Biochemist: The target is a DNA alkylation repair enzyme, or possibly one domain of it: MVSTITLIKNNDFIDIIRLSEMLLNHKHDLMHKAVGWMLREMGKKDNELLVQFLEKHAAVMPRTMLRYAIEKFEEEKRRYYMGLKKK
The starting nanobody is: QVKLEESGGGLVQAGRSLRLSCAASEHTSSIMLMGWFRQAPGKERESVAVILRSGGYTSYADSVKGRFTISRDNAKKTLYLQMNSLKPEDTAVYYCAAIDSSSGITESWGQGTQVTVSS

Predicted complex (target, then binder):
């Protein structure tokens, strides 16, 4: 009984992360919005996992994707991640 | 590998409606995201509408918001684009796309269907 329900939830998060990584270089804004939305919803259920993703990728994330992903963060934390953009 | 087949394109007068369909060959539970894209002659392909697996999230290009509606029918493995109040600038080849997770994350595209809106 242990793994079926847990694996379904874990597999969802793993798929969200892999899709997000695939789309970091994707050029279409609507795809960035969709993935940012999914990252935000993942973070509502597992905030630590979202933070790990952001620490790894925020500097190179498309700005729309990042903005959607962190929408539920406090303003100061949002400014922090938005400020990590590479030149 | 998901195979996608668009249908429902054609010639239509401005102000009228058209409904595009996209049939998917694989079980829809492995498709994480689907969308409609379009490419007008001499222009780059642009996203039109996107829908997530659950149907709980949709997004639209500003130019079509309020006029177009994306939806899925999981039982029929079909993605739809309802296009109302069509304008000549909607003239393009419309492509269906899907992102599938069944053997890693893969992106698949249909062959496209022509939509021509006459004034």
């Amino acid at each position: 009984m242990v793994s079926t329900i847990t694996l379904i939830k874990n597999n969802d998060f793993i798929d969200i992360i892999r899709l997000s990584e695939m789309l970091l270089n994707h050029k279409h804004d609507l795809m960035h919005k969709a993935v940012g939305w999914m990252l935000r919803e993942m973070g509502k259920k597992d905030n630590e996992l979202l933070v790990q993703f952001l620490e790894k990728h925020a500097a190179v994330m498309p700005r729309t994707m990042l903005r959607y992903a962190i929408e539920k963060f406090e303003e100061e934390k949002r400014r922090y991640y938005m400020g990590l953009k590479k030149k | 590998q998901v195979k996608l087949e668009e249908s429902g394109g054609g010639l239509v007068q401005a102000g009228r409606s058209l409904r595009l369909s996209c049939a998917a060959s694989e079980h829809t539970s492995s498709i994480m995201l689907m969308g409609w894209f379009r490419q007008a002659p001499g222009k780059e392909r642009e996203s039109v509408a996107v829908i997530l697996r659950s149907g709980g999230y949709t997004s639209y290009a500003d130019s079509v918001k309020g006029r177009f509606t994306i939806s899925r029918d999981n039982a029929k493995k079909t993605l739809y684009l309802q296009m109302n109040s069509l304008k000549p600038e909607d003239t393009a080849v419309y492509y269906c796309a899907a992102i599938d997770s069944s053997s890693g994350i893969t992106e698949s595209w249909g062959q496209g269907t022509q939509v021509t809106v006459s004034s």

Structural biologist: Every structure and every verdict on binding here comes from computation, not experiment.

Biochemist: Numbering sequentially along each chain, the first mutant has arginine in place of Met32 in CDR1, with aspartate for Gly55 and phenylalanine for Tyr57 in CDR2. What do the original residues touch?

Structural biologist: Met32 rests on the target's Asp15, Ile16 and Leu19, and Tyr57 on its Lys33, Ala34 and Trp37; Gly55 has no lasting contact. The mutant scores above the start and becomes the reference. Arg32 forms salt bridges with the target's Asp12 and Asp15. Asp55 hydrogen-bonds to its Trp37, despite the like charge of Glu41 nearby, and Phe57 keeps Ala34 and Trp37. The new polar bonds probably help, though no substitution is isolated.

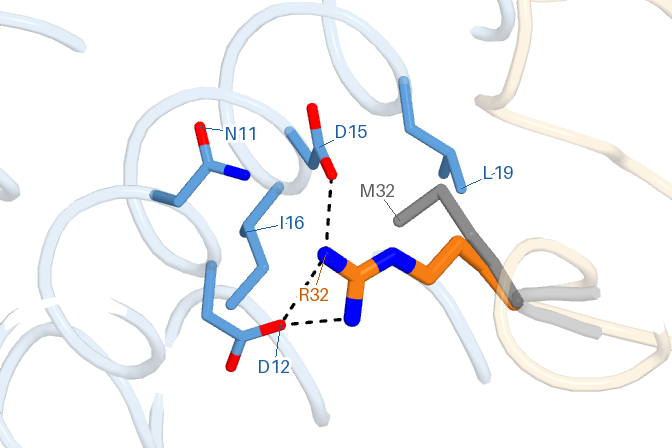
Arginine in place of Met32, with the old side chain gray, the new one orange and the target's residues, including Asp12, Asp15 and Leu19, blue. Dashes in these pictures mark polar contacts in a single prediction; some don't hold up in repeat predictions, and the text doesn't count them.

Biochemist: What about leucine in place of Phe57 and isoleucine in place of Ser101, in CDR3?

Structural biologist: Phe57 covers the target's Ala34 and Trp37, while Ser101 grazes its Asp15. This scores far below the reference. The nanobody docks differently, with Leu57 on the target's Met38 and Lys45 and Ile101 on its Met22. Losing the ring beside Trp37 may loosen the original pose.

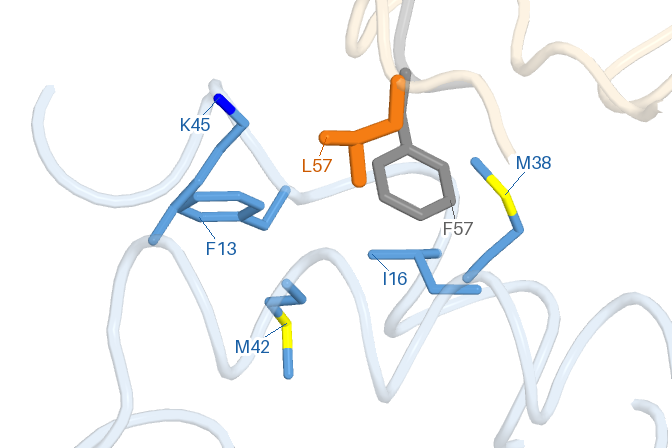
Leucine in place of Phe57, near the target's Met38 and Lys45.

Biochemist: And tryptophan in place of Ile105, with serine for Thr106?

Structural biologist: Ile105 lies against the target's Arg18, Leu19 and Met22, and Thr106 only brushes Met22. The pair scores far below the reference, with no reliable placement on the target. The indole may be too bulky against that helix.

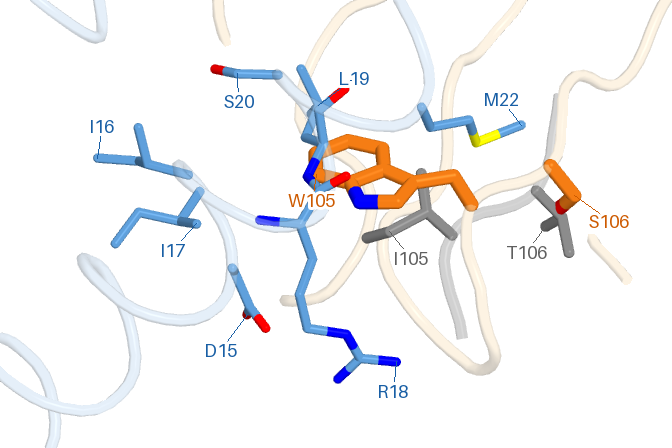
Tryptophan in place of Ile105 and serine in place of Thr106, overlaid beside the target's Arg18, Leu19 and Met22.

Biochemist: Suppose phenylalanine replaces Arg32, isoleucine replaces Phe57 and glutamate replaces Gly104.

Structural biologist: Arg32 pairs with the target's Asp12 and Asp15, Phe57 meets its Ala34 and Trp37, and Gly104 has no regular partner. The result scores well below the reference. In an altered pose, Phe32 moves to the target's Arg18, Leu19 and Met22, Ile57 lands around its Phe13 and Met38, and Glu104 stays unengaged. Removing both a polar anchor and the ring at 57 plausibly lets the binder slip.

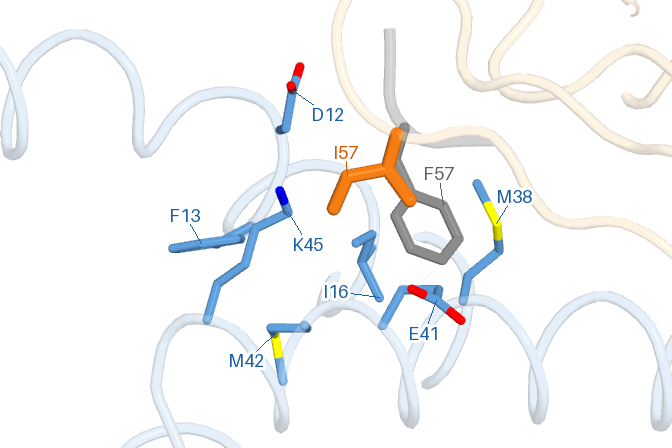
Isoleucine in place of Phe57, near the target's Phe13, Ile16 and Met38.

Biochemist: How does leucine in place of Phe57 fare alongside valine for Ile105 and leucine for Thr106?

Structural biologist: Those residues meet the target at Ala34 and Trp37, at Arg18, Leu19 and Met22, and faintly at Met22, respectively. The combination scores far below the reference. The pose shifts, taking Leu57 to the target's Met38, Glu41 and Lys45, with a backbone hydrogen bond to Asp12. Val105 retains only Met22, and Leu106 holds nothing. Smaller side chains at 57 and 105 likely cover their patches too poorly.

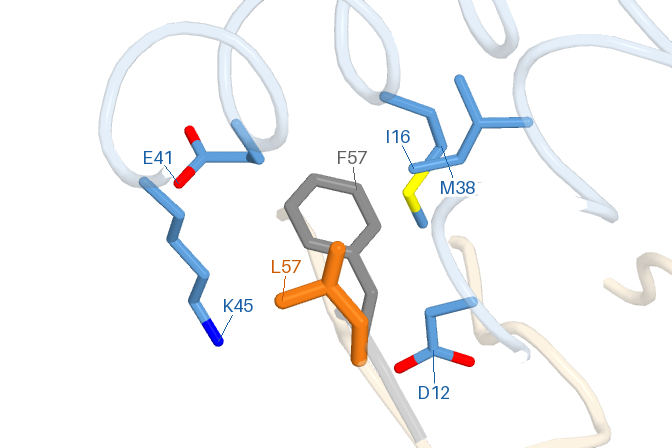
Leucine in place of Phe57, beside the target's Asp12, Met38, Glu41 and Lys45.

Biochemist: Take glutamine in place of Arg32, asparagine for Ser101 and valine for Glu107.

Structural biologist: Arg32 holds the target's Asp12 and Asp15, Ser101 skims Asp15, and Glu107 hydrogen-bonds to the target's His26. This mutant scores a long way below the reference. The binder reorients, putting Gln32 and Asn101 on the target's Trp37 and Val107 on its Asp15, Ile16 and Leu19. Valine cannot replace the bond to His26, which may compound the loss of the salt bridges.

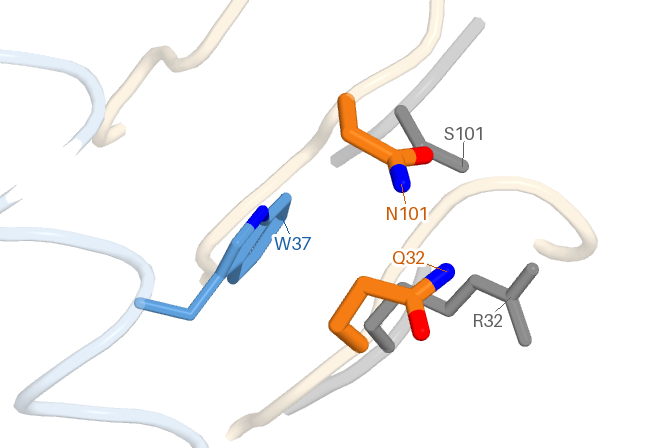
Glutamine in place of Arg32 and asparagine in place of Ser101, with the target's Trp37.

Biochemist: What happens with isoleucine in place of Phe57 and aspartate in place of Ser101?

Structural biologist: Phe57 leans on the target's Ala34 and Trp37; Ser101 is just within reach of its Asp15. This scores far below the reference, and no convincing complex emerges. Besides the missing ring, a carboxylate near Asp15 could be repelled.

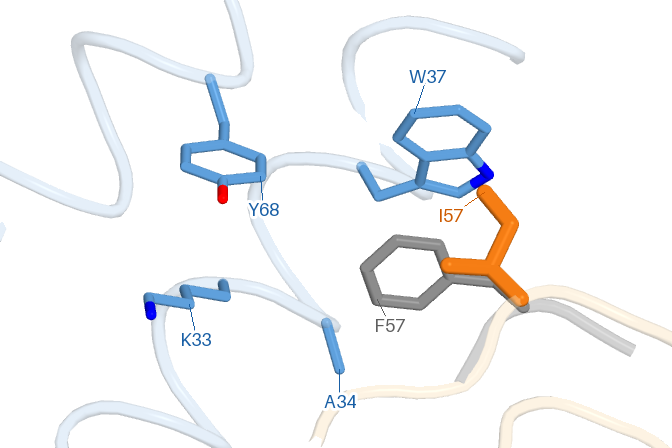
Isoleucine in place of Phe57, overlaid near the target's Ala34, Trp37 and Tyr68.

Biochemist: And isoleucine in place of Leu33, with glutamine for Gly104?

Structural biologist: Leu33 contacts the target's Met31 and Ala34, while Gly104 is free. The mutant scores above the reference and takes over that role. Ile33 keeps both partners and adds Met38, suggesting a better fit to this hydrophobic patch. Gln104 grazes the target's Arg18, which also gains a hydrogen bond to the backbone of the binder's Ser103. Arg32 packs less on Asp15 but keeps its salt bridges. Either substitution could be responsible.

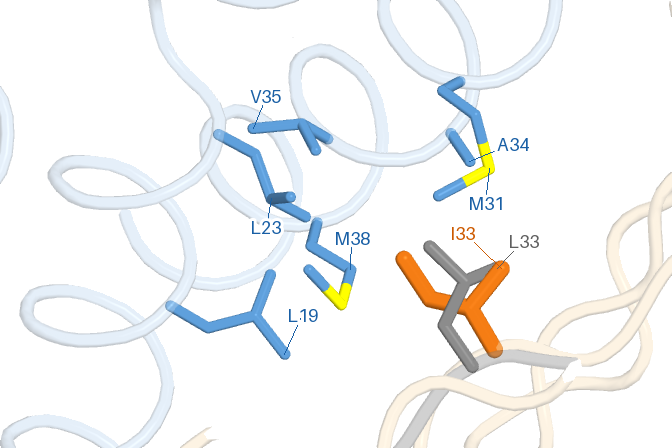
Isoleucine in place of Leu33, among the target's Met31, Ala34 and Met38.

Biochemist: Consider valine in place of Ile99, histidine for Ser101 and tyrosine for Ser103.

Structural biologist: Ile99 sits on the target's Leu19 and Met31, Ser101 lightly meets its Asp15, Arg18 and Leu19, and Ser103's backbone bonds to Arg18. Together they score far below the reference, without a trustworthy pose. Valine may underfill the patch while the new rings crowd the loop.

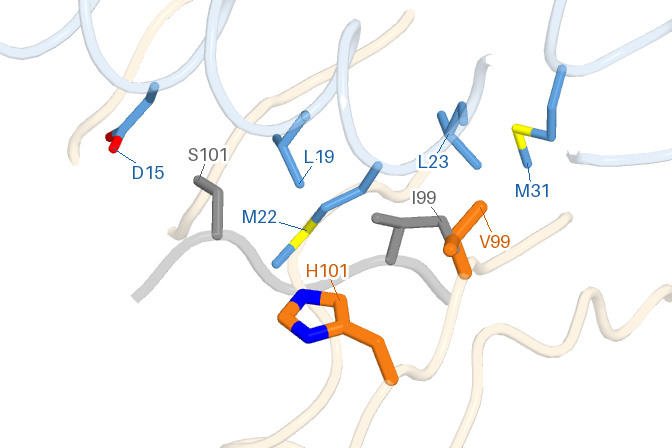
Valine in place of Ile99 and histidine in place of Ser101, near the target's Asp15, Leu19 and Met31.

Biochemist: What of asparagine in place of Arg32 and phenylalanine in place of Val50?

Structural biologist: Arg32 bridges to the target's Asp12 and Asp15 and touches Leu19; Val50 rests on its Leu30. The pair scores well below the reference, and the docking is uncertain. Asparagine is probably too short to reach the aspartates, and phenylalanine may collide with Leu30.

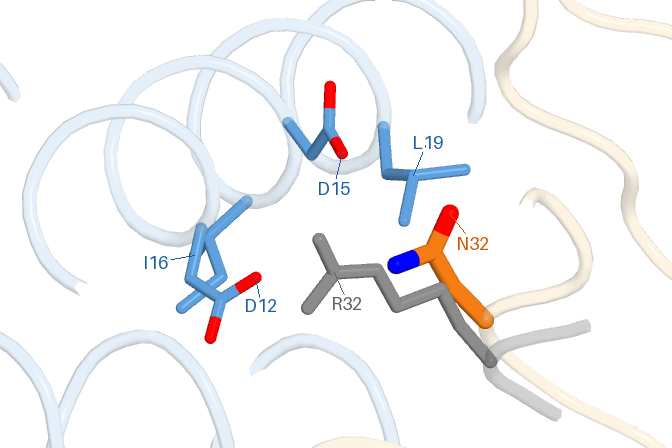
Asparagine in place of Arg32, near the target's Asp12, Asp15 and Leu19.

Biochemist: How about serine in place of Arg32, tryptophan for Leu52 and leucine for Ile105?

Structural biologist: Arg32 engages the target's Asp12 and Asp15, Leu52 its Ala34, Trp37 and Met38, and Ile105 its Arg18, Leu19 and Met22. This scores far below the reference, with no dependable pose. Serine gives up the salt bridges and tryptophan may overfill Leu52's site, but the effects cannot be separated.

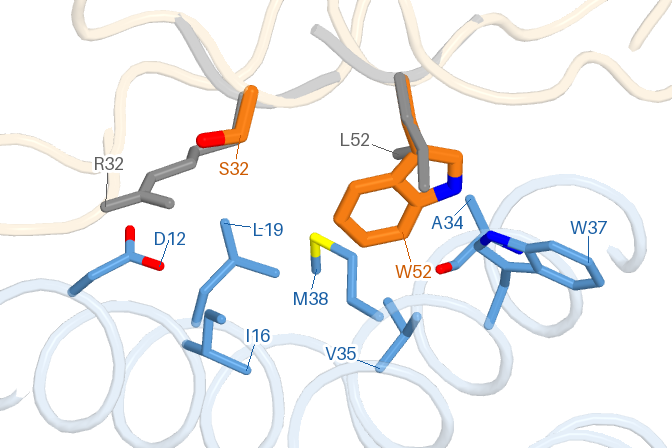
Tryptophan in place of Leu52 and serine in place of Arg32, overlaid near the target's Asp12, Trp37 and Met38.

Biochemist: And arginine in place of Ser101, with phenylalanine for Ile105?

Structural biologist: Both lie along the target's helix at Arg18 and Leu19, Ser101 also skimming Asp15 and Ile105 covering Met22. The mutant scores far below the reference. Arg101 gains a salt bridge to Asp15 but approaches the positive Arg18, while Phe105 keeps the old contacts and adds Asp15. The binder's Arg32 loses the target's Leu19, and Ile33 trades Ala34 for Leu19. Repulsion and crowding may contribute, though the contacts hardly explain so large a drop.

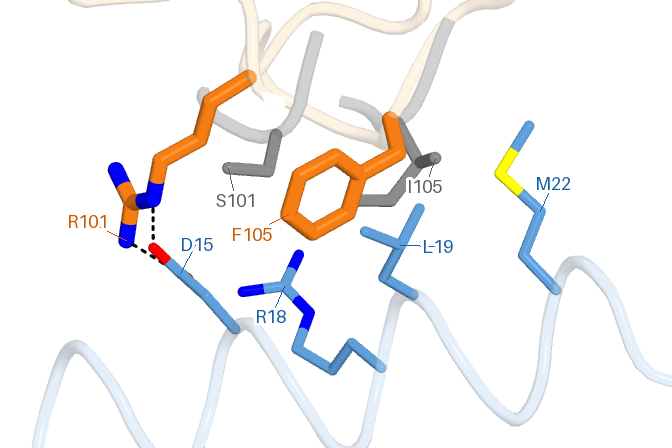
Phenylalanine in place of Ile105 and arginine in place of Ser101, against the target's Asp15, Arg18, Leu19 and Met22.

Biochemist: Suppose asparagine in place of Arg32 comes with aspartate for Ile105.

Structural biologist: Arg32 holds the target's Asp12, Asp15 and Leu19, and Ile105 its Arg18, Leu19 and Met22. That scores below the reference. Asn32 retains only Leu19, Asp105 makes no lasting contact, and the binder's Phe57 loses a contact with the target's Tyr68. A carboxylate presumably suits that largely hydrophobic spot poorly. The milder drop suggests that Phe50 contributed to the earlier Asn32 result.

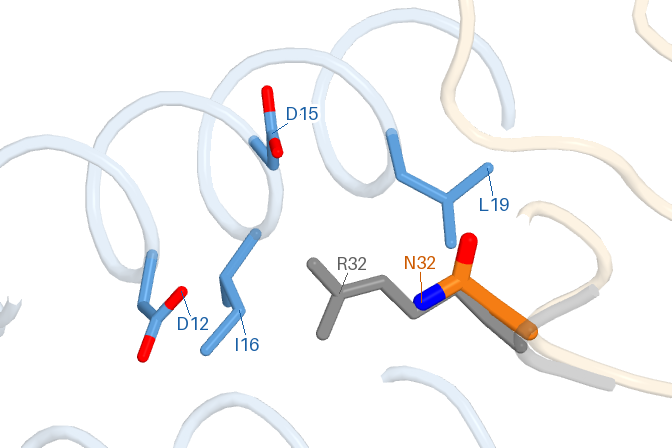
Asparagine in place of Arg32, beside the target's Asp12, Asp15 and Leu19.

Biochemist: What about methionine in place of Arg32, glycine for Asp55 and leucine for Ile99?

Structural biologist: Arg32 pairs with the target's Asp12 and Asp15, Asp55 bonds to its Trp37, and Ile99 contacts its Leu19 and Met31. The score is far below the reference's. In a changed pose, Met32 lies on Asp15 and Leu19, Gly55 has no partner, and Leu99 adds the target's Leu23. The added packing apparently cannot offset the lost polar bonds.

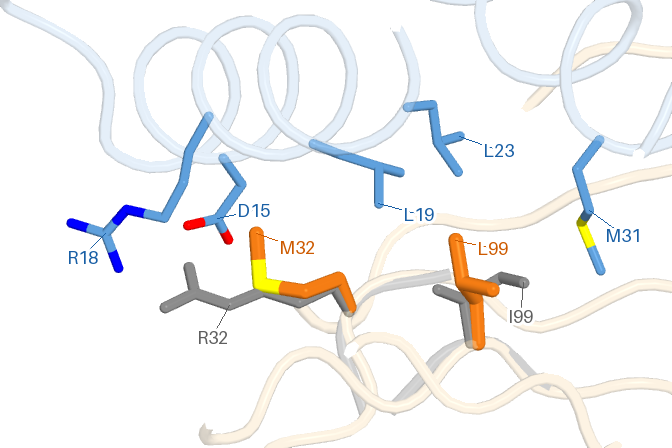
Methionine in place of Arg32 and leucine in place of Ile99, near the target's Asp15, Leu19, Leu23 and Met31.

Biochemist: And glycine in place of both Ser102 and Ser103?

Structural biologist: Each serine hydrogen-bonds through its backbone to the target's Arg18. This mutant scores above the reference and is carried forward. Gly103 keeps its bond, whereas Gly102 loses contact. The contacts do not explain the gain; perhaps glycine lets the loop turn with less strain.

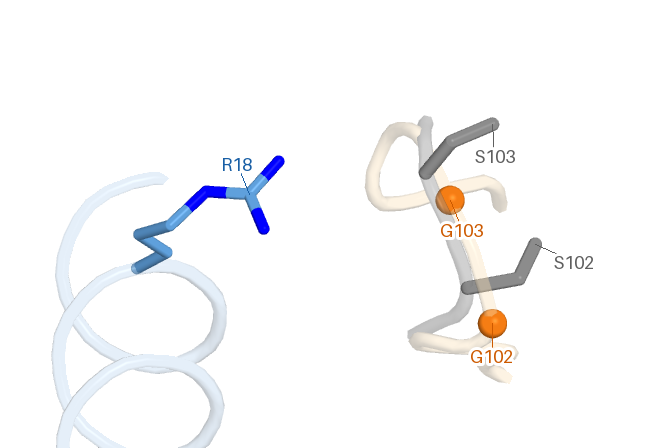
Glycine in place of Ser102 and Ser103, beside the target's Arg18.

Biochemist: Take tyrosine in place of Arg32, with serine for both Arg53 and Asp100.

Structural biologist: Arg32 has its salt bridges to the target's Asp12 and Asp15 and touches Leu19; the others have no steady partners. The mutant scores above the reference and replaces it. Tyr32 hydrogen-bonds to Asp15 and packs against it, Leu19 and Met38. The new serines stay unengaged, but the binder's Ser101 now bonds to Asp15, Ile105 reaches Asp15, and Ile99 reaches Met22. Tyrosine plausibly combines polar anchoring with broader packing, although the serines may help indirectly.

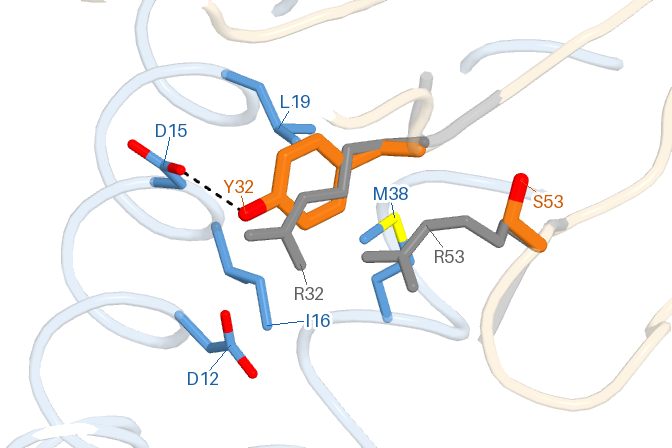
Tyrosine in place of Arg32 and serine in place of Arg53, with the target's Asp15, Leu19 and Met38.

Biochemist: What about histidine in place of Ile33 and aspartate in place of Ser59?

Structural biologist: Ile33 nestles among the target's Met31, Ala34 and Met38, and Ser59 brushes its Leu30 and Lys33. This scores far below the reference and yields no credible pose. A polar ring probably suits that hydrophobic patch badly, though Asp59 may share the blame.

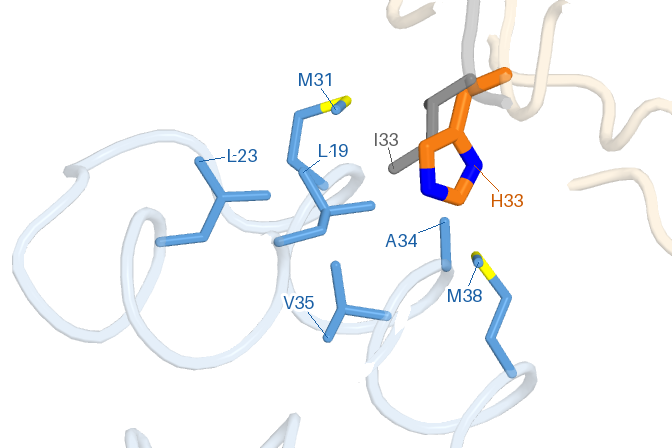
Histidine in place of Ile33, near the target's Met31, Ala34 and Met38.

Biochemist: Which design comes out best overall?

Structural biologist: The Tyr32 mutant, which scores far above the start and has a confidently predicted interface. It carries Tyr32, Ile33, Ser53, Asp55, Phe57, Ser100, Gly102, Gly103 and Gln104: QVKLEESGGGLVQAGRSLRLSCAASEHTSSIYIMGWFRQAPGKERESVAVILSSDGFTSYADSVKGRFTISRDNAKKTLYLQMNSLKPEDTAVYYCAAISSGGQITESWGQGTQVTVSS

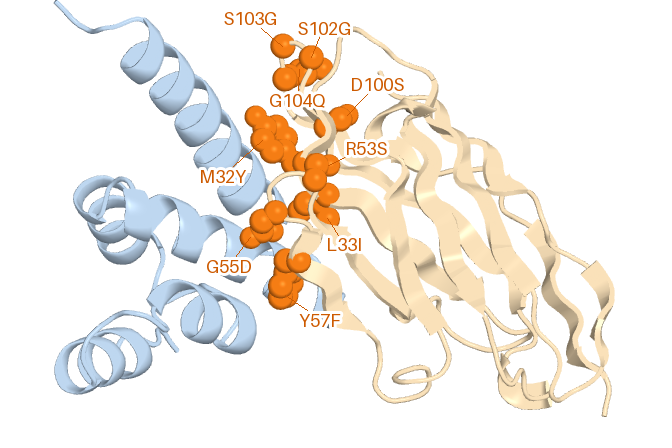
The final complex, with the target pale blue, the binder pale orange and side chains that differ from the start as orange spheres.

Biochemist: What does this target want from a binder?

Structural biologist: The predictions favor hydrophobic coverage of its helices, edged with polar bonds. Binder position 32 does best with a long side chain that bonds to the target's Asp15, either arginine or tyrosine. Isoleucines at 33, 99 and 105 cover the target's Leu19, Met22, Met31 and Met38. Leu52 and an aromatic ring at 57 meet its Trp37, while the binder's Val50 and framework Phe37 and Ser47 cover the target's His28, Leu30 and Met31.

Around the edge, the binder's Asp55, Ser101 and Glu107 hydrogen-bond to the target's Trp37, Asp15 and His26 respectively, and glycines suit 102 and 103. The predictions disfavor aliphatic residues at 57, short polar ones at 32, larger ones at 50, 52 and 101, and polar or aromatic replacements at 33 and 105. Since these substitutions all come in combinations, each individual preference remains an inference.